# Substitutions in a minibinder against UPF0342 protein SAMN06264849_10187

The target was UPF0342 protein SAMN06264849_10187 from Melghirimyces, or possibly one domain of it: MSEENVYDKAHELARTIRSSEEWKALAKTWEDVDKNPEHRRYIEQFRELSMELQALQMQGKDPSQEKGEEWNRLLQKIQSDSTLSKYLESERRFGQLMADINRIVSGPVEELYKNSRGK

The starting design was an 82-residue, three-helix minibinder: SEEERRRREAREAMNRLVDEMLDYARRIRREAGAESLEGSVLVMLAMQMFQQLHRILQELVKDGEFDLAMRIIREASEILNQ

The predicted pose of the binder on its target:
């Protein structure tokens, strides 16, 4: 009864995320991206290439010259287009918020692992 | 021995955590897409999970847990390259 309820706290967190400036900026800038199929295509390319590069990083591999050039061309396009750059900046900000939340939530699990290994 | 038991239990707990993270990443990756805000957010969440898996991978290598580390490399790379 007087104990905190994890579900209640999770719902409170979800509501706070929904009202955050980061969420609002993400939704607003996405509306601009969504109006133009070409813009949506560039976002998709950014996401696919990002995942491919992350996979290489996990394997300890460098990207090929062709992939590096593809990445550079995509970044140049994004930087030259205000709709794309505004969306990706808002995504970076929202992503940072989510990363901070995840780090906080994951802390107890990481402590459990370290305690059982080290002391 | 007690030390061996503690070490085995820690390994089993880490295996379960990695299983859950990979299952979550798989579900997100299947539903992810850039043509909607929801799809874009799902990709972002998956990428954060892979970054966390990468940090876990690095710690496992330091601890000499190479079987689990190689499993993370293999399975995460498969999900990312779909």
């Amino acid at each position: 009864m007087s104990e905190e309820n994890v579900y209640d706290k999770a719902h409170e967190l979800a509501r706070t995320i929904r009202s955050s400036e980061e969420w609002k900026a993400l939704a607003k800038t996405w509306e601009d991206v969504d109006k133009n199929p070409e813009h949506r295509r560039y976002i998709e390319q950014f996401r696919e290439l990002s995942m491919e590069l992350q996979a290489l990083q996990m394997q300890g591999k460098d990207p090929s010259q062709e992939k590096g050039e593809e990445w550079n061309r995509l970044l140049q396009k994004i930087q030259s287009d205000s709709t794309l750059s505004k969306y990706l900046e808002s995504e970076r900000r929202f992503g940072q918020l989510m990363a901070d939340i995840n780090r906080i939530v994951s802390g107890p699990v990481e402590e459990l692992y370290k305690n059982s290994r080290g002391k | 021995s007690e030390e061996e038991r503690r070490r085995r239990e820690a390994r089993e707990a880490m295996n379960r955590l990695v299983d859950e993270m990979l299952d979550y990443a798989r579900r997100i990756r299947r539903e992810a897409g850039a043509e909607s805000l929801e799809g874009s957010v799902l990709v972002m969440l998956a990428m954060q999970m892979f970054q966390q898996l990468h940090r876990i991978l690095q710690e496992l290598v330091k601890d000499g847990e190479f079987d689990l580390a190689m499993r993370i490399i293999r399975e995460a790379s498969e999900i990312l390259n779909q």

The site lay along the target's helices and mixed nonpolar side chains (Leu26, Trp30, Met51, Met58, Phe94, Met98) with charged and polar ones (Glu44, Arg47, Gln54, Gln59). The binder met it mainly through helix 2. All structures and outcomes were computed rather than measured, with each substitution judged from the predicted interface.

1. Per the model, asparagine in place of Arg29 and arginine in place of Ser40 probably impaired recognition of the target. Asn29, in helix 1, largely withdrew from target Met51. In helix 2, the new arginine lay against target Trp30 and Arg47 but lost the backbone hydrogen bond to the latter. Repulsion between the arginines may have contributed. The starting design remained the running best.

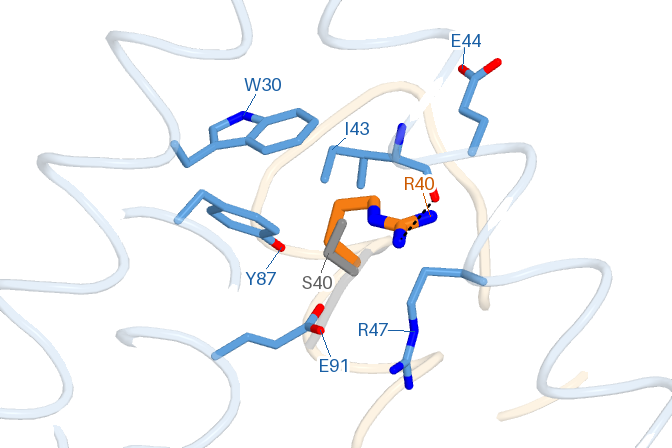
Arginine (orange) in place of Ser40 (gray), with target residues including Trp30, Arg47 and Tyr87 in blue. Each close-up shows one of several predicted models, with close polar atoms joined by dashes; a bond that most other predictions lack is treated as absent in the text.

2. In this model, alanine in place of Val18 and proline in place of Glu35 appeared to leave the binder far better at binding the target. Loop residue Glu35 had sat near the like-charged target Glu44, whereas the uncharged proline rested against target Arg40. In helix 1, Val18 had lacked a steady partner, but Ala18 met target Met58 and Gln59. The pose shifted: helix 1 left target Val109 and Tyr113, and its Asn15 and Asp19 formed hydrogen bonds to target Gln59. Relieved repulsion and a closer helix fit were both plausible causes. The pair became the running best.

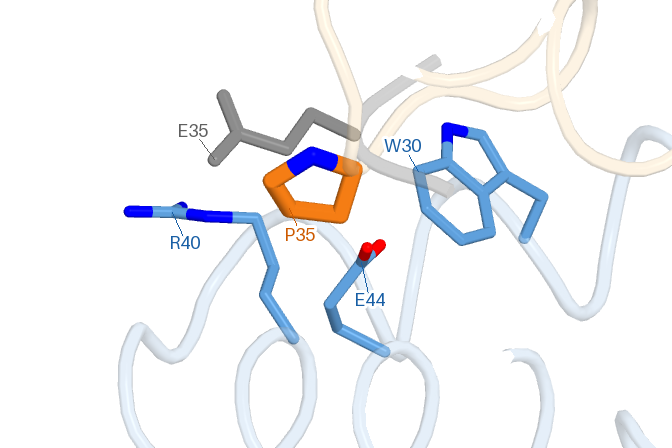
Proline in place of Glu35, with target Trp30, Arg40 and Glu44.

3. With valine in place of Ala25 and tyrosine in place of Leu37, the variant's predicted binding underperformed the running best. Position 25, in helix 1, kept its contact with target Met51. At the start of helix 2, Leu37 had nestled among target Leu26, Ala27 and Trp30; tyrosine exchanged Leu26 for Trp23. Its larger, flat ring may have suited this nonpolar patch less well, although valine could have shared responsibility.

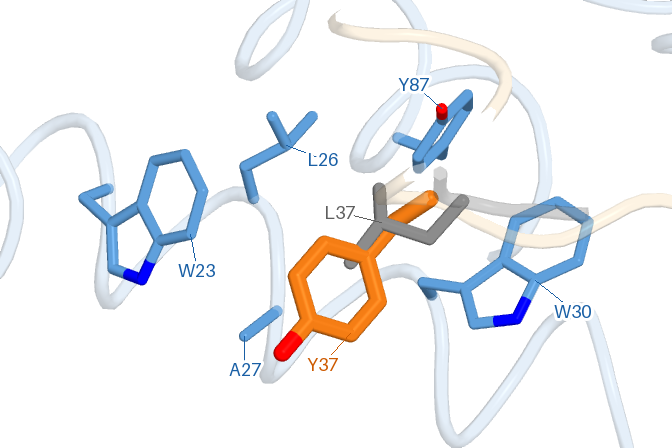
Tyrosine in place of Leu37, with target Trp23, Leu26, Ala27 and Trp30.

4. Once serine in place of Ala34 and isoleucine in place of Val43 were introduced, the modelled interaction persisted essentially unaltered. Loop position 34 lost only a glancing contact with target Glu44. In helix 2, isoleucine lay against target Arg47 and Met51 as the chemically similar valine had. A tie left the running best in place, so neither was kept.

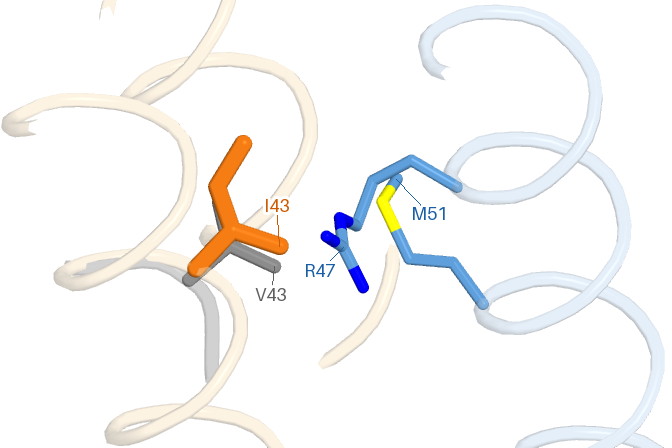
Isoleucine in place of Val43, with target Arg47 and Met51.

5. Relative to the running best, histidine in place of Gln51 and leucine in place of Gln52 made the predicted interaction neither stronger nor weaker. Midway along helix 2, His51 firmed up faint contacts with target Gln54 and Met58 and hydrogen-bonded to Gln54. Nonpolar Leu52 could not keep glutamine's bond to target Asn102. Gain and loss may have cancelled, or both may have mattered little.

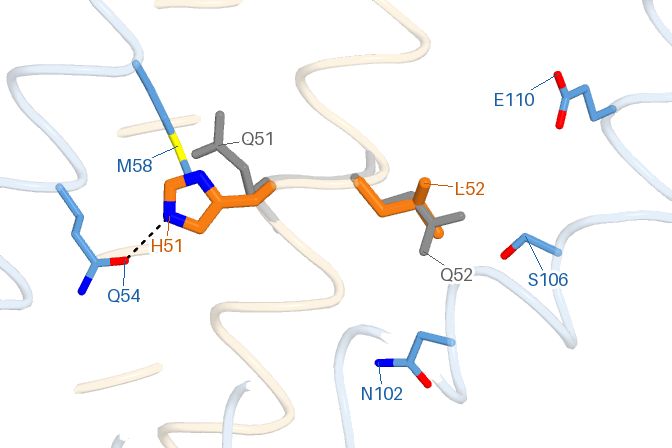
Histidine in place of Gln51 and leucine in place of Gln52, with target Gln54, Met58, Asn102 and Ser106.

6. Per the model, leucine in place of Arg29 and alanine in place of Pro35 probably left recognition of the target intact. Leucine gave up salt bridges to target Glu44 and Glu48 while staying against Arg47 and Met51. Alanine still touched target Arg40 and added a backbone hydrogen bond to Glu44. Neither the salt bridges nor the proline ring seemed indispensable.

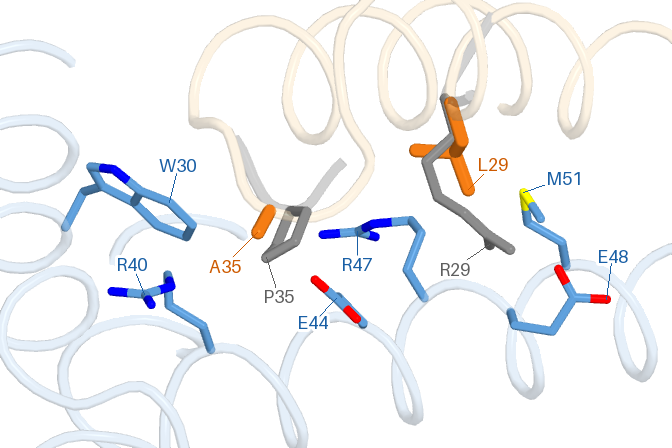
Leucine in place of Arg29 and alanine in place of Pro35, with target Arg40, Glu44, Glu48 and Met51.

7. In this model, tryptophan in place of Val41 and tyrosine in place of His54, both in helix 2, appeared to leave the binder worse at binding the target. Trp41 pressed against target Phe94, which valine had only grazed. Tyr54 stayed beside target Met58 without histidine's hydrogen bond to its backbone. Binder Ala18 and Leu45 also lost target Met58 and Met98, respectively, suggesting that the added bulk disturbed the fit.

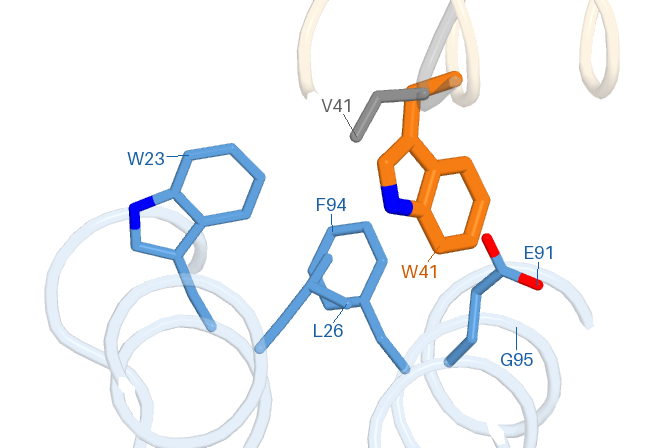
Tryptophan in place of Val41, with target Trp23, Leu26 and Phe94.

8. With histidine in place of Asp19 and tryptophan in place of His54, the variant's computed binding paralleled the running best. His19 lost aspartate's hydrogen bond to target Gln59, and binder Asn15 lost its own, at no evident net cost. Trp54, which like histidine has a ring NH, preserved the bond to the backbone of target Met58.

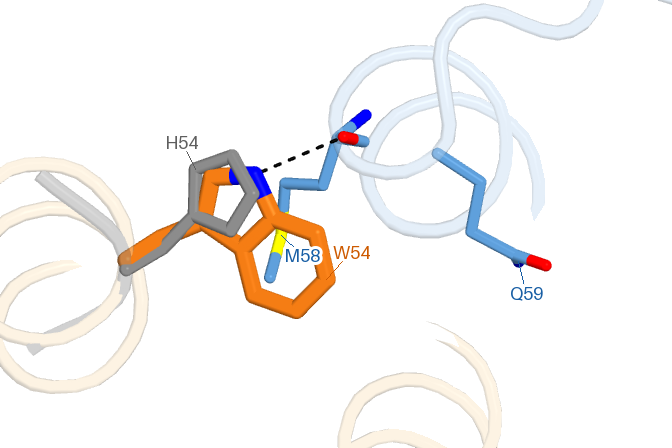
Tryptophan in place of His54, with target Met58 and Gln59.

9. Once glutamine in place of Asn15 and alanine in place of Leu37 were introduced, the predicted interaction weakened greatly. Gln15 still touched and hydrogen-bonded to target Gln59. Ala37 retained target Trp30 but no longer reached Leu26 or Ala27. An underfilled nonpolar patch was the likelier explanation, though the substitutions were not tested separately.

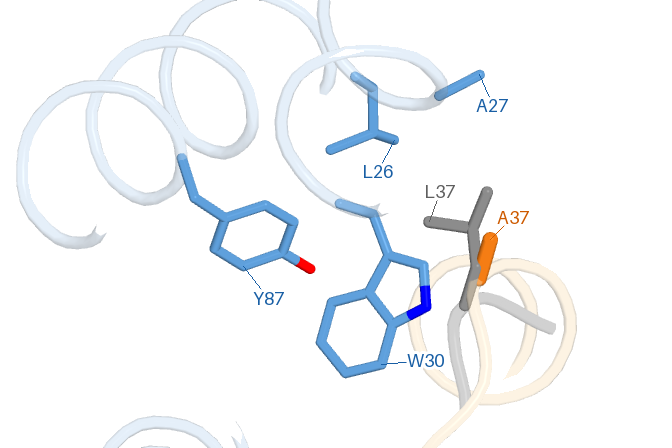
Alanine in place of Leu37, with target Leu26, Ala27 and Trp30.

10. Relative to the running best, proline in place of Leu37 and isoleucine in place of Val43 made the modelled interaction far weaker. Proline, like alanine, lost target Leu26 and Ala27, while Ile43 kept target Met51 but lost Arg47. Because Ile43 had been tolerated in round 4, suspicion fell mainly on the missing leucine.

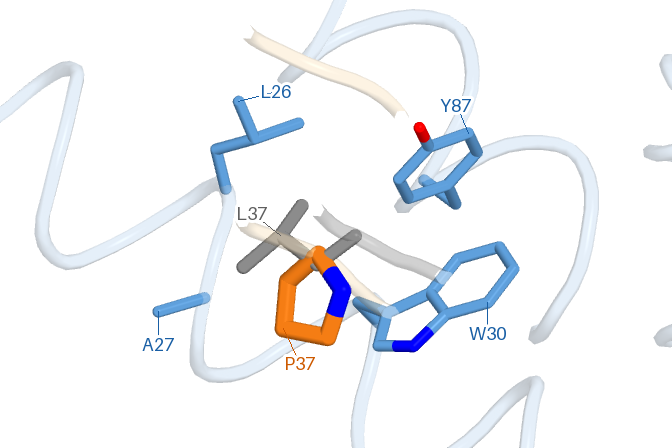
Proline in place of Leu37, with target Leu26, Ala27 and Trp30.

11. Per the model, alanine in place of Ser36 and serine in place of Phe50 probably impaired recognition of the target. Loop residue Ala36 settled closer against target Trp30, while position 50, in helix 2, only skimmed target Met58 before and after. These local contacts did not explain the decline. Binder Ala25 and Arg29 lost target Met51, however, so removing the phenyl ring may have altered how the binder's helices sat together.

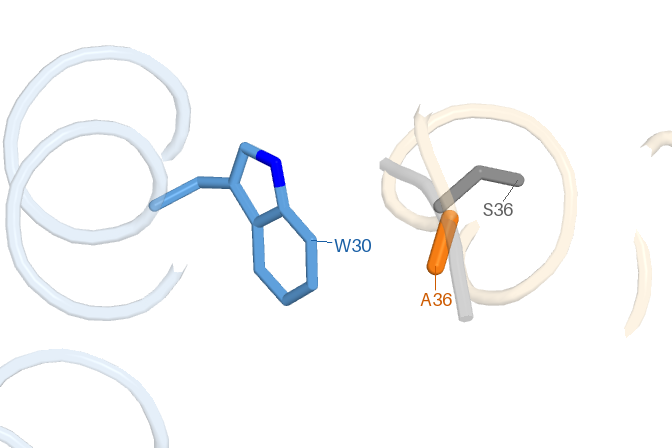
Alanine in place of Ser36, with target Trp30.

12. In this model, threonine in place of Asp19 and methionine in place of Leu60 appeared to leave the binder no better or worse at binding the target. Threonine maintained the hydrogen bond to target Gln59 without a charge. Met60, late in helix 2, lost leucine's contact with target Tyr113, which therefore seemed peripheral.

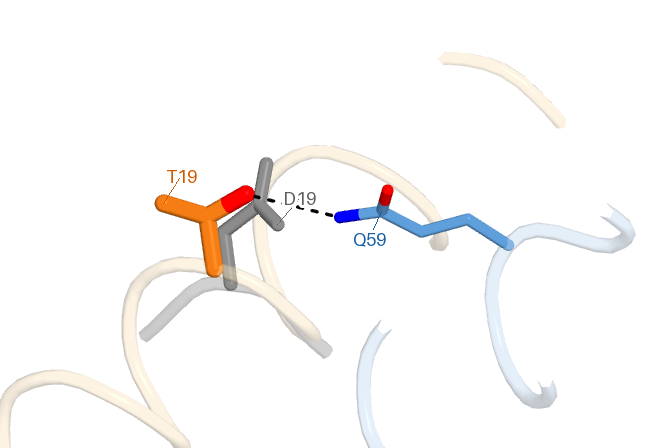
Threonine in place of Asp19, with target Gln59.

13. With glutamate in place of Arg29 and asparagine in place of Ser40, the variant's predicted binding outperformed the running best. Ser40 had only brushed target Arg47, Tyr87 and Glu91; asparagine's longer amide side chain hydrogen-bonded to Arg47 and Tyr87. Glu29 stayed against target Met51 but surrendered arginine's salt bridges and brought a like charge near target Glu48. The new bonds may have outweighed that apparent cost, although neither substitution was isolated. Both were carried forward in the new running best.

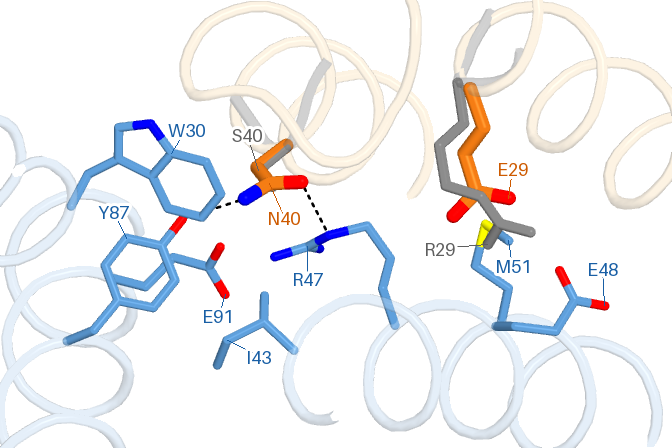
Glutamate in place of Arg29 and asparagine in place of Ser40, with target Arg47, Glu48, Met51 and Tyr87.

14. Once lysine in place of Gln51 and phenylalanine in place of His54 were introduced, the computed interaction persisted much as before. Lysine kept a hydrogen bond to target Gln54 but left Met58. Phenylalanine lay against target Met58 with no means of bonding to its backbone, which argued against loss of that bond as the sole explanation for round 7.

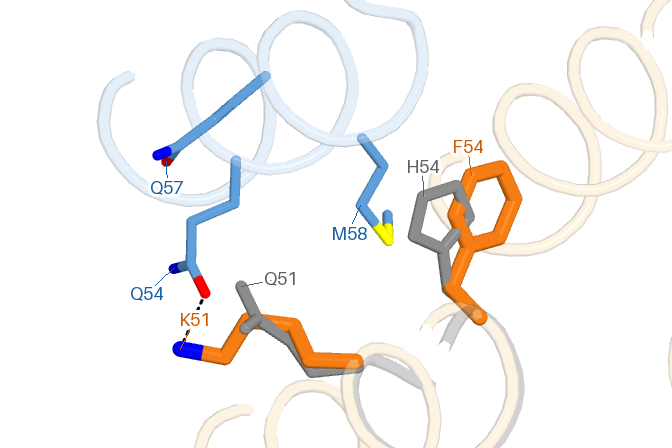
Lysine in place of Gln51 and phenylalanine in place of His54, with target Gln54, Gln57 and Met58.

15. Relative to the running best, leucine in place of Ser36 and tyrosine in place of Asn40 made the predicted interaction far weaker. Both larger side chains leaned on target Trp30, but asparagine's hydrogen bonds to target Arg47 and Tyr87 disappeared, and binder Pro35 parted from target Arg40 and Glu44. Crowding around the tryptophan may have displaced the loop.

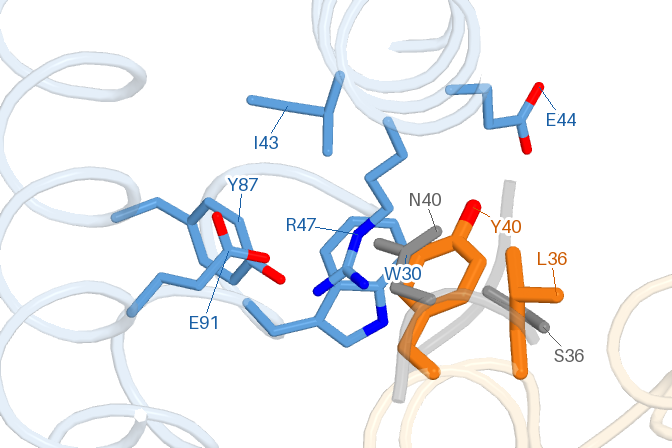
Leucine in place of Ser36 and tyrosine in place of Asn40, with target Trp30, Arg47 and Tyr87.

16. Per the model, lysine in place of Leu37 and phenylalanine in place of Leu45 probably impaired recognition of the target severely. In the running best, Leu37 touched target Trp23, Leu26, Ala27 and Trp30; lysine lost Trp23 and Leu26. Phe45, in helix 2, preserved the contact with target Met98. A charge in the nonpolar patch seemed the likelier cause.

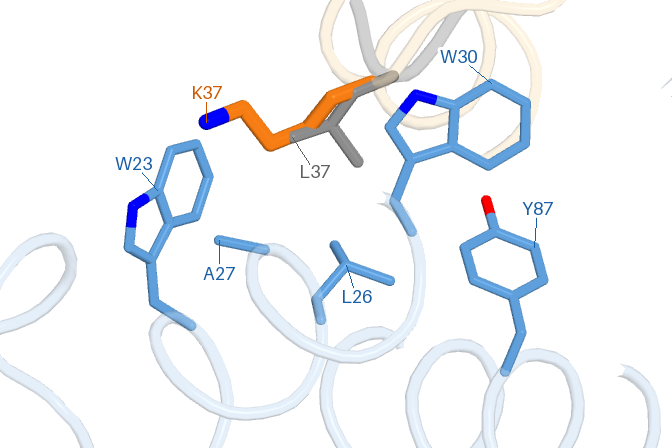
Lysine in place of Leu37, with target Trp23, Leu26, Ala27 and Trp30.

17. In this model, histidine in place of Asn15 and asparagine in place of Phe50 appeared to leave the binder no better or worse at binding the target. His15 stayed against target Gln59 and added a backbone hydrogen bond, while Asn50 remained at the fringe of target Met58. The phenyl ring thus seemed dispensable here, so its removal alone was a doubtful explanation for round 11.

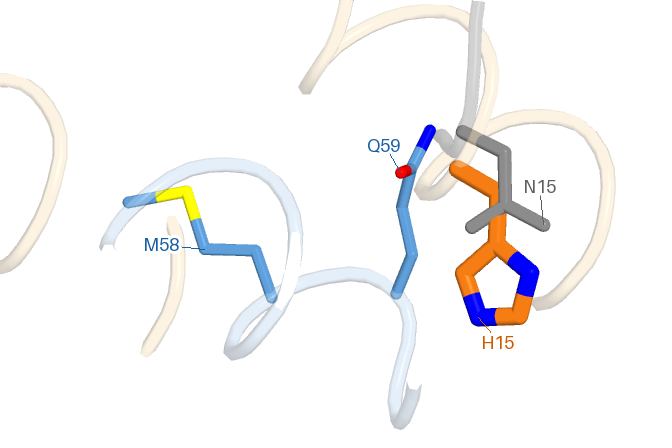
Histidine in place of Asn15, with target Met58 and Gln59.

18. With proline in place of Leu37 and arginine in place of Leu45, the variant's modelled binding underperformed the running best by a wide margin. Proline again retained only target Trp30, consistent with round 10. Arg45 still reached target Met98, but setting a charge beside that nonpolar side chain may have added to the penalty.

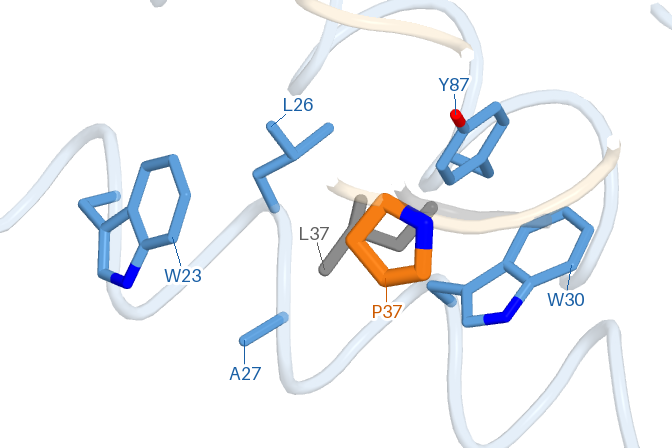
Proline in place of Leu37, with target Trp23, Leu26, Ala27 and Trp30.

19. Once phenylalanine in place of Ala25 and tyrosine in place of Gln51 were introduced, the predicted interaction persisted largely unaltered. Phe25 made fuller contact with target Met51, while Tyr51 lost the hydrogen bond to target Gln54 and the contact with Met58, possibly an even trade. As in rounds 14 and 17, binder Asn40 lost its bond to target Arg47 without evident net cost.

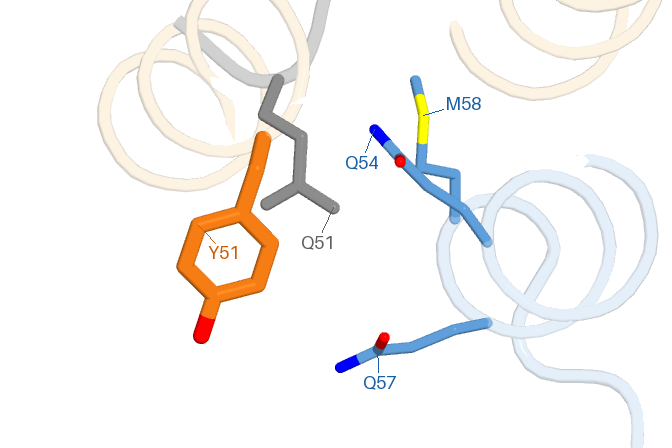
Tyrosine in place of Gln51, with target Gln54, Gln57 and Met58.

The best design overall came from round 13 and differed from the start by Ala18, Glu29, Pro35 and Asn40. Its interface was modelled with confidence, and it was predicted to bind far better than the starting design.

Its sequence was: SEEERRRREAREAMNRLADEMLDYARRIEREAGAPSLEGNVLVMLAMQMFQQLHRILQELVKDGEFDLAMRIIREASEILNQ

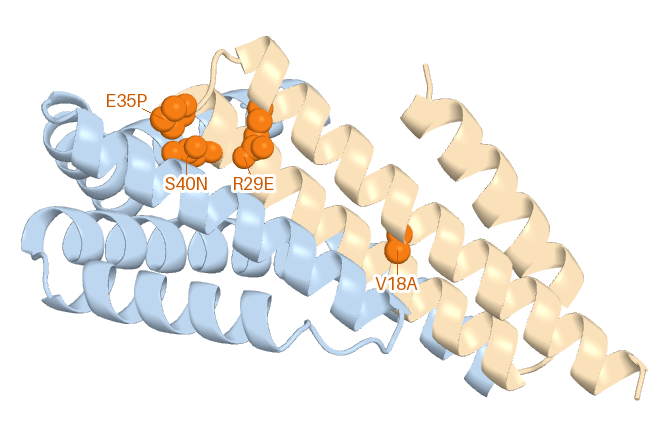
The final complex, with the target pale blue, the binder pale orange and the side chains that differ from the start as orange spheres.

The predictions most consistently favored leucine at binder position 37, against target Trp23, Leu26, Ala27 and Trp30. Every variant with alanine, proline, lysine or tyrosine there fared worse, although each carried a second substitution. Nearby, they favored an uncharged residue such as proline or alanine at position 35, facing target Arg40 and Glu44, and a compact polar residue such as asparagine at position 40, within reach of target Tyr87 and Arg47. Small Ala18, introduced together with Pro35, appeared to suit the surface at target Met58 and Gln59.

Nonpolar binder residues 43, 44, 45 and 47 covered target Met51, Phe94 and Met98, though positions 44 and 47 were never varied. Binder positions 19 and 51 accepted varied chemistry, and salt bridges from position 29 appeared unnecessary. With the caution that all substitutions came in pairs, the predictions favored avoiding an acidic residue at position 35, bulk at positions 40 and 41, and above all the loss of Leu37.